A protein surface that mixes charged and nonpolar side chains sets a binder two competing tasks: to cover the hydrocarbon, and to replace the water it strips from the charges. The site considered here, on a dihydroorotase from Actinomycetes, poses this problem across helices and loops, and the binder is an antibody Fv. All structures are computer predictions, and every effect comes from evaluating the modelled interface, not from measurement.

Target sequence: MNMAAELTAHRQLTQVKQLLERGILTPREAITVCQRLNAPDAPLAALQRACFVDYLEGLRDVWIQPETLSD

Starting antibody: VH: QVHLEESGGGLVKPGGSLRLSCVASGFTFSDYNMSWIRQAPGKGLEWLSYINRNGRDTSNADSMKGRFTISRDNARSSLYLQVHSLRVEDTAVYYCARDPKPTFDSYYYFDHWGQGTLVTVSS VL: QSALTQPPSASGTPGQRVTISCSGSSSNLEGTDIHWYQQLPGTAPKLLIYSNNNRPSGVPDRFSGSRSGTSASLAISGLRSEDEADYYCAAKELMSLARVFGTGTKVTVL

Numbering runs sequentially along each chain and follows no antibody convention. Each design is built on the template, meaning the best design so far, and is compared with it.

The first design combines heavy-chain N54R/F104R with light-chain D33Y. Heavy-chain N54 only grazes target S70 and D71, and light-chain D33 forms a salt bridge with target R28. Heavy-chain F104, in CDR-H3, lies among target P27, I31, L56, L59, R60 and W63, with a backbone-to-backbone hydrogen bond to R28. The combination is disfavored by the calculation, and the template stays. No reliable binding geometry emerges. Putting a cation into a largely nonpolar pocket flanked by arginines is a plausible cause, though the mutations cannot be judged separately.

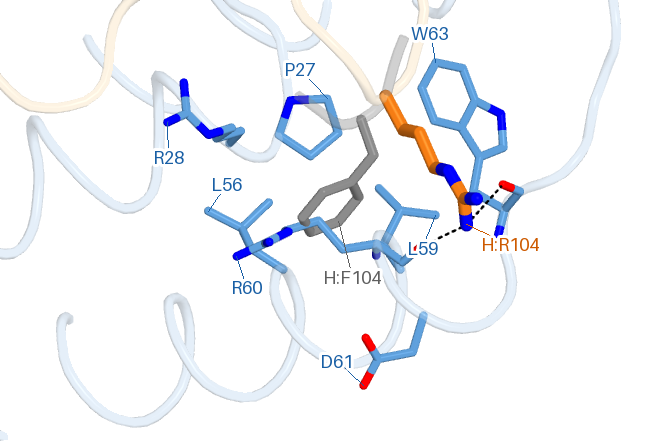
Heavy-chain F104R beside target P27, L56, R60 and W63, with the old side chain gray, the new one orange and target residues blue. Each close-up shows one of several predicted models, with close polar atoms joined by dashes; the description keeps to bonds found in a majority of the models.

Heavy-chain R56K exchanges one cation for another at a CDR-H2 position that brushes target D71. The predicted effect is neutral, so the mutation is not kept. Lysine finds no lasting partner, while elsewhere the backbone of light-chain G31 gains a hydrogen bond to target R28. In this template the arginine apparently has little to lose.

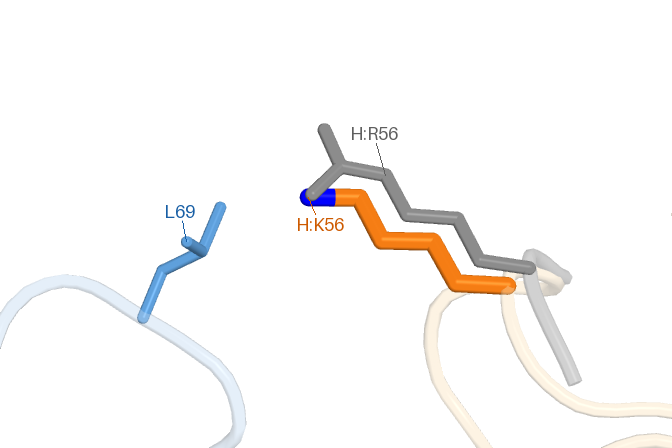
Heavy-chain R56K near target L69, with the old binder laid onto the new pose.

Next come heavy-chain T103D/D105P and light-chain L94F. Heavy-chain T103 skims target T26, P27 and W63, and heavy-chain D105 rests against target R28 while pairing with R60. Light-chain L94 fits against target E29, T32 and V33. Together the mutations are expected to reduce affinity, and they are dropped. The complex cannot be modelled with confidence. Proline removes a carboxylate and constrains the loop, and phenylalanine may be too large for the leucine's place, so several explanations remain open.

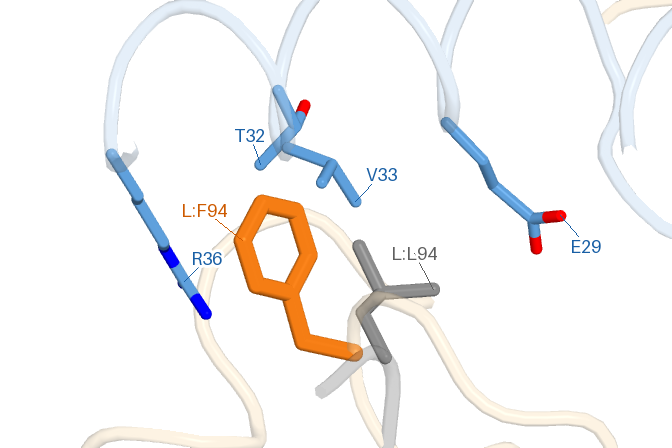
Light-chain L94F, laid onto the earlier design's pose, with target E29, T32, V33 and R36.

Heavy-chain Y107S shortens a CDR-H3 tyrosine that has no consistent contact with the target. The calculation strongly favors it, and it becomes the template. The serine hydrogen-bonds to target E29, and heavy-chain D105 gains a salt bridge with target R28. A hydroxyl held close to the backbone seems to meet the glutamate where the long tyrosine cannot, and losing the ring may let the neighboring loop settle. A residue that makes no contact can thus still occupy a valuable position.

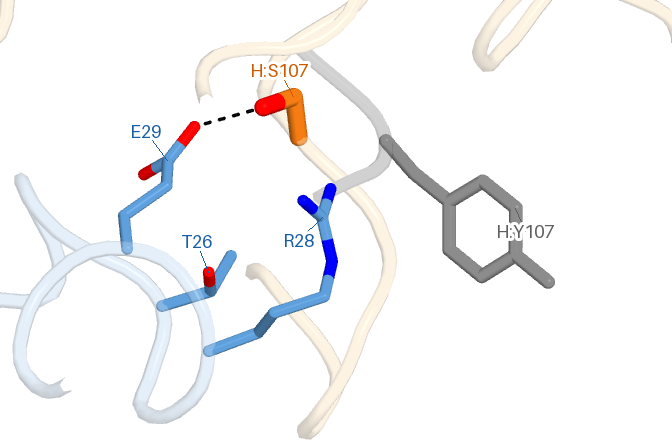
Heavy-chain Y107S with target T26, R28 and E29.

On this template, heavy-chain N33D/Y108F is joined with light-chain T32V. Neither heavy-chain residue engages the target steadily here, whereas light-chain T32 hydrogen-bonds to target E29. Predicted affinity is essentially unchanged, and the template is retained. The new heavy-chain side chains also lack partners, and the valine just reaches target R28 and R36. Either the threonine's hydrogen bond is worth little or another change offsets its loss.

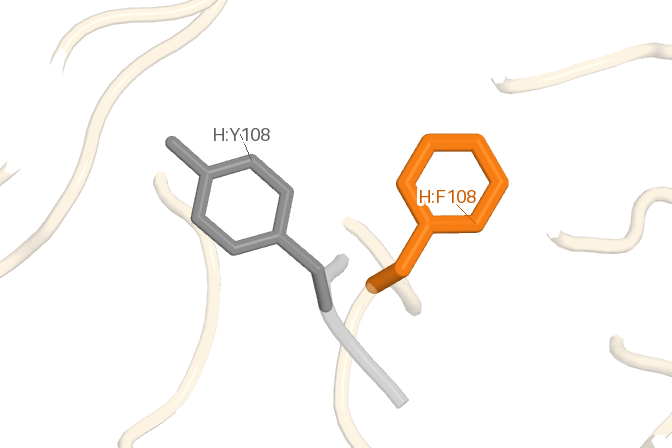
Heavy-chain Y108F, with no target residue close enough to be drawn.

A related design pairs heavy-chain Y108F with light-chain T32V/D33F. As before, heavy-chain Y108 has no steady partner and light-chain T32 bonds to target E29, while light-chain D33 is ion-paired with target R28. The predicted effect is positive, and all three mutations are carried forward. Light-chain F33 now lies against target R28, heavy-chain F108 lightly meets target G23 and I24, and the valine has no lasting contact. The backbone of heavy-chain D105 gains a hydrogen bond to target T26, while light-chain E30 loses a salt bridge with target R36.

An aromatic face can suit an arginine, especially one already offered a counter-charge, as target R28 is by heavy-chain D105. Comparison with the preceding design points toward light-chain D33F, but that design also carried heavy-chain N33D, so the credit belongs to the set.

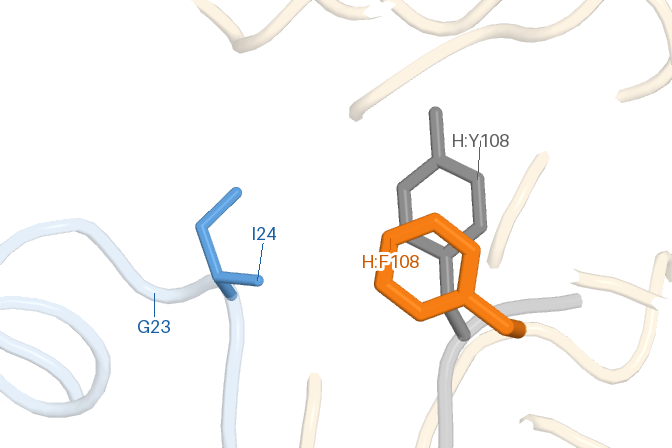
Heavy-chain Y108F with target G23 and I24.

Heavy-chain R53I replaces a CDR-H2 arginine that lies along target E67 and forms a salt bridge with it. This is disfavored by the calculation and is not adopted. Isoleucine makes no persistent contact, and a new one between light-chain L97 and target L25 does not compensate. The short hydrocarbon probably lacks both the reach and the hydrogen-bond donors that this polar target loop calls for.

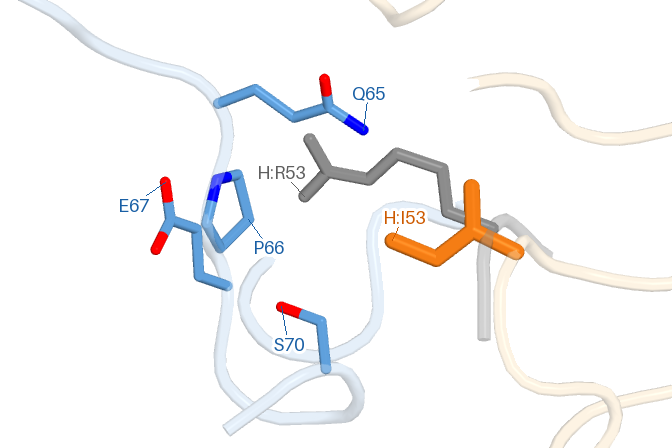
Heavy-chain R53I with target Q65, P66, E67 and S70.

The following design has heavy-chain F104W and light-chain G31T/K92Y. Heavy-chain F104 fills its pocket and makes backbone hydrogen bonds to target T26 and R28. Light-chain G31 is at the fringe of target T32 and R36, while light-chain K92 binds the backbone of target I24 and the carboxylate of E29. The predicted effect is strongly negative, leaving the template in place. The model yields no trustworthy arrangement of the partners. Each mutation adds bulk, so crowding is a reasonable guess, but its location is unknown.

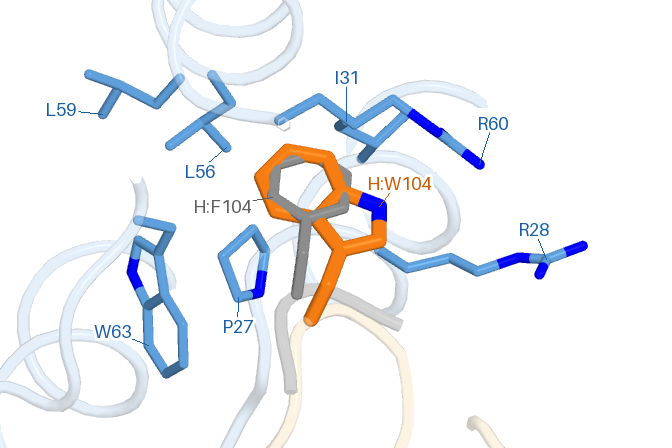
Heavy-chain F104W with target P27, I31, L56, L59, R60 and W63.

Heavy-chain F104M alters only the pocket residue, whose neighbors include target P27, I31, L56, L59, R60 and W63. It is expected to reduce affinity sharply and is discarded. Methionine keeps contact with only target P27 and R60, and the backbone hydrogen bonds at this position disappear. Although heavy-chain S107 regains its bond to target E29, the losses spread: heavy-chain R53 lets go of target E67, heavy-chain D105 of T26, and light-chain M95 of V33. Hydrophobicity alone is evidently insufficient. The flat, rigid phenyl ring probably both fills the pocket and holds the loop in register.

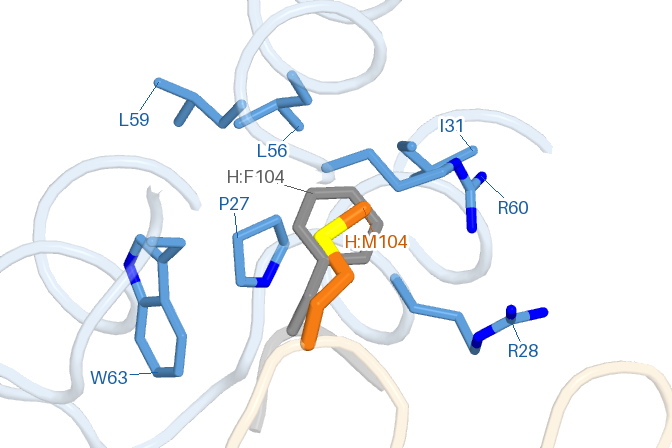
Heavy-chain F104M with target P27, I31, L56, R60 and W63.

Light-chain K92H changes the CDR-L3 lysine that hydrogen-bonds to the backbone of target I24 and forms a salt bridge with E29. This mutation is expected to enhance affinity, and it enters the template. Histidine hydrogen-bonds to target E29, heavy-chain D57 closes against target R22 and I24, and heavy-chain P102 against T26. In exchange, heavy-chain R53 loses its salt bridge with target E67, and heavy-chain F104 loses its bond to T26 and its packing against R28. A compact, largely neutral donor may satisfy the glutamate at a lower desolvation cost than lysine, although so wide a rearrangement makes the cause uncertain.

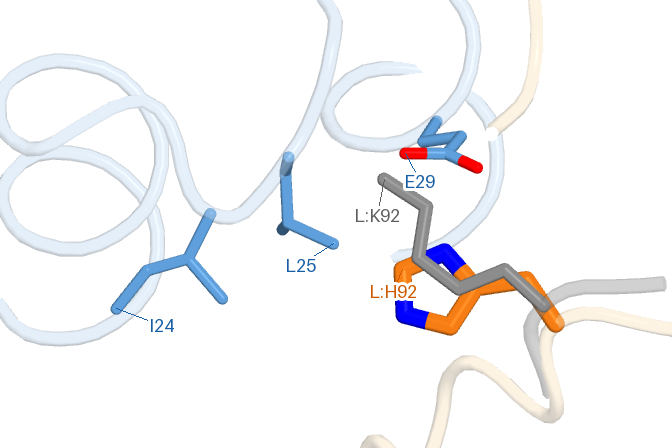
Light-chain K92H with target I24, L25 and E29.

Light-chain V32Y enlarges a CDR-L1 residue that has only glancing contact with target R36. The calculation strongly disfavors it, and valine stays. No dependable pose is found, so there are no new contacts to explain the result. The position may simply lack room for an aromatic ring.

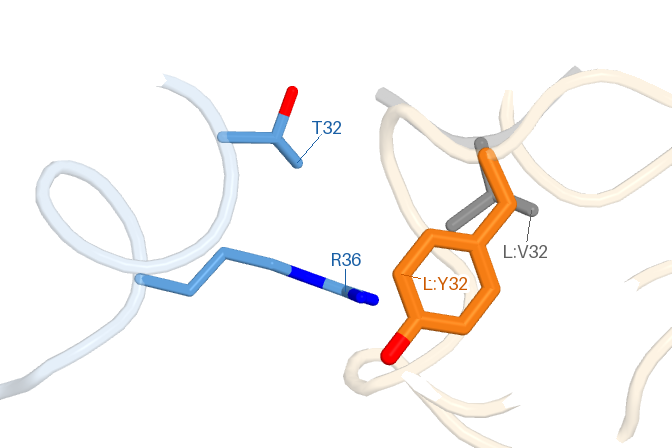
Light-chain V32Y, laid onto the earlier design's pose, with target T32 and R36.

In heavy-chain N33R/F104Y/S106A, the asparagine being replaced grazes target G23, the phenylalanine occupies the pocket, and the serine has a backbone hydrogen bond with target T26. The predicted effect is negative, and the set is not retained. The new arginine bonds to the backbone of target G23, and the tyrosine stays in the pocket, bonding to the backbone of L56 but losing touch with I31 and E57. Alanine keeps only slight contact with target T26 and E29.

Elsewhere, heavy-chain R53 trades target Q65 and P66 for E67 and D71, heavy-chain D57 loses its packing against target R22, and heavy-chain D31 comes near the like charge of target E67. The added polar bonds apparently fail to repay the altered packing and the repulsion, though no single mutation can be blamed.

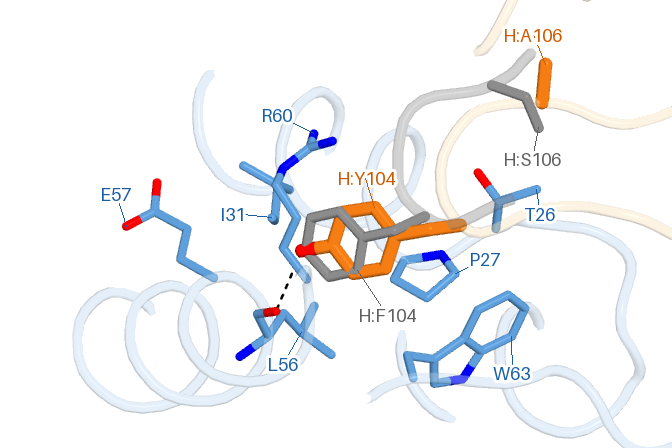
Heavy-chain F104Y/S106A with target T26, P27, I31, L56, R60 and W63.

Light-chain V32T restores the original threonine in place of the valine that brushes target R36. The calculation shows no clear preference, so the template keeps valine. Threonine makes no steady contact and does not recover its earlier bond to target E29. Since these similarly shaped residues are interchangeable here and tyrosine is not, size seems to matter more than polarity.

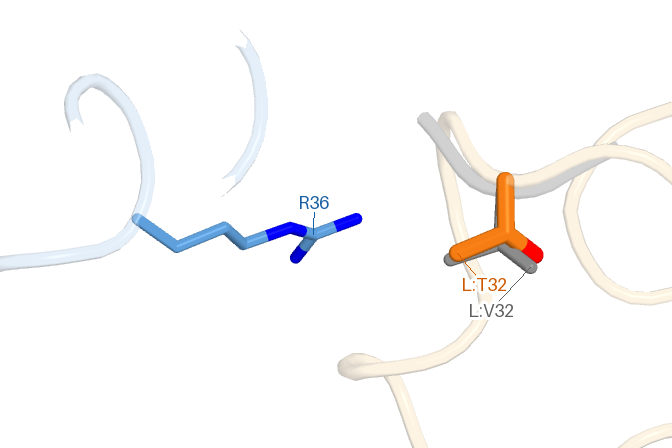
Light-chain V32T with target R36.

Another design combines heavy-chain S30W/S107M with light-chain L29E. Heavy-chain S30 and light-chain L29 lie at the margins of target T68 and R36, respectively, while heavy-chain S107 sits against target E29 and hydrogen-bonds to it. A large loss of affinity is predicted, and the mutations are set aside. The antibody has no well-defined placement. Losing the small hydroxyl beside the glutamate would fit the earlier comparison of serine with tyrosine, but the other mutations may also contribute.

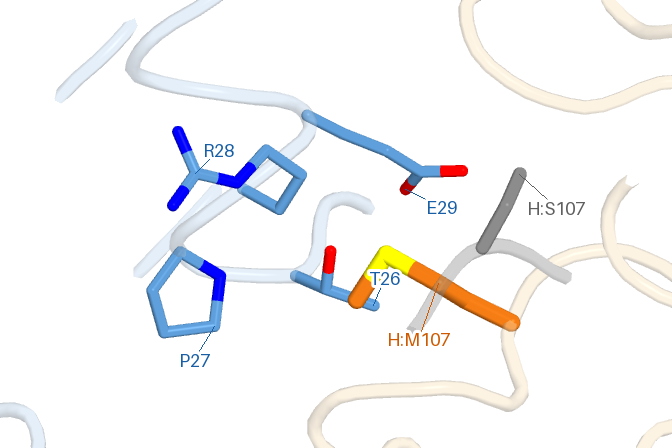
Heavy-chain S107M, laid onto the earlier design's pose, with target T26, P27, R28 and E29.

Heavy-chain R56Y/P102G/D105N acts on residues that are all engaged in the current template. The arginine now binds the backbone of target S70 and pairs with D71, the proline rests on target T26, W63 and Q65, and the aspartate bridges target R28 and R60. This design is heavily disfavored by the calculation and goes no further. Its binding mode is unresolved. Removing charge pairing while loosening CDR-H3 with glycine is a likely explanation, with the individual shares unknown.

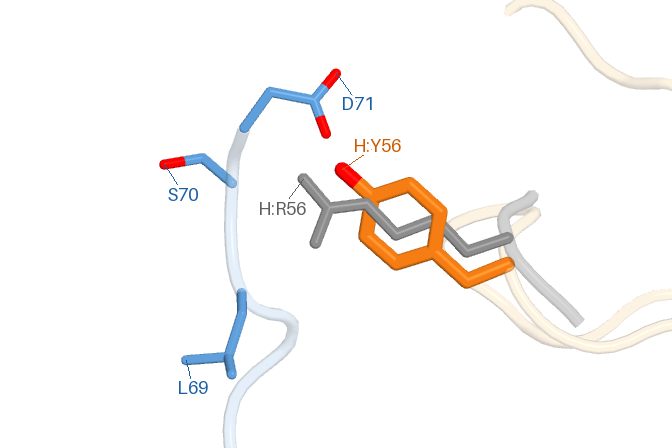
Heavy-chain R56Y, laid onto the earlier design's pose, with target L69, S70 and D71.

Heavy-chain N54Y puts an aromatic ring where asparagine lies against target T68. The predicted effect is strongly negative, and the template stands. The prediction does not settle on a credible complex. A large side chain may not fit between CDR-H2 and the target loop, which would also be consistent with the earlier design containing arginine here.

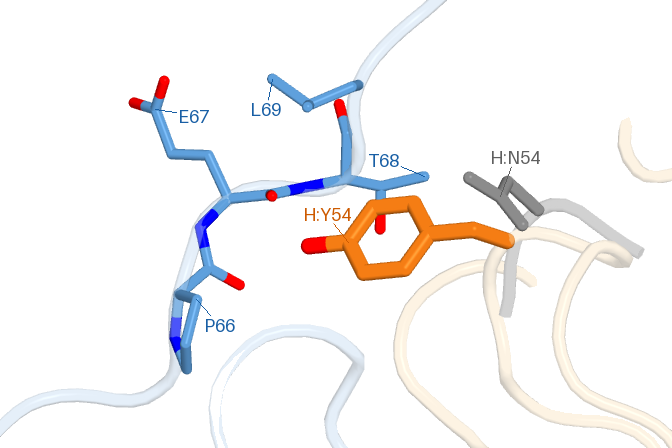
Heavy-chain N54Y, laid onto the earlier design's pose, with target P66, E67, T68 and L69.

The best design overall carries heavy-chain Y107S/Y108F and light-chain T32V/D33F/K92H. The calculation favors it strongly over the starting antibody, and its interface is modelled with confidence.

Final antibody: VH: QVHLEESGGGLVKPGGSLRLSCVASGFTFSDYNMSWIRQAPGKGLEWLSYINRNGRDTSNADSMKGRFTISRDNARSSLYLQVHSLRVEDTAVYYCARDPKPTFDSSFYFDHWGQGTLVTVSS VL: QSALTQPPSASGTPGQRVTISCSGSSSNLEGVFIHWYQQLPGTAPKLLIYSNNNRPSGVPDRFSGSRSGTSASLAISGLRSEDEADYYCAAHELMSLARVFGTGTKVTVL

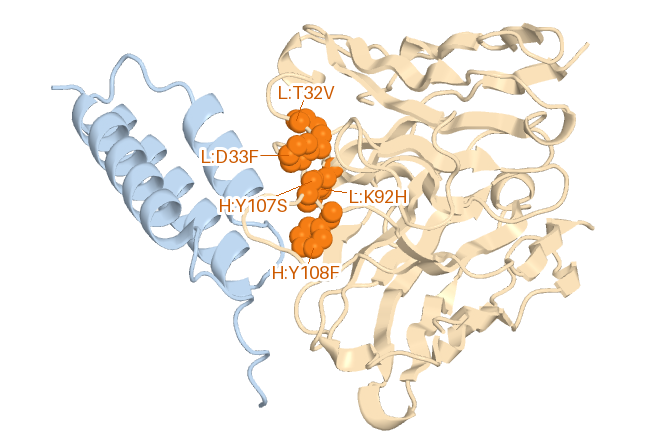
The whole final complex, with the target pale blue, the binder pale orange and side chains that differ from the start shown as orange spheres.

For this target, the predictions favor an interface centered on heavy-chain F104, its phenyl ring seated among target P27, I31, L56, R60 and W63 and its backbone bonded to R28. Target E29 is best served by compact hydrogen-bond donors, heavy-chain S107 and light-chain H92. The favored model also offers target R28 and R60 the carboxylate of heavy-chain D105, and covers R28 with light-chain F33. Nonpolar side chains complete the fit: heavy-chain F108 against target I24, L25 and T26, heavy-chain P102 against W63, light-chain L94 against V33, and light-chain L97 against L19 and I24. At the edge, heavy-chain R53 and R56 supply long polar side chains to the target loop from Q65 to D71, and heavy-chain D57 pairs with target R22.

The predictions argue against methionine in the pocket, and no design with arginine, tryptophan or tyrosine there is favored either, although those carry other mutations. They also disfavor a short hydrocarbon at heavy-chain 53 and a bulky ring at heavy-chain 54, heavy-chain 107 or light-chain 32, where small side chains are preferred even when the contact with the target looks slight.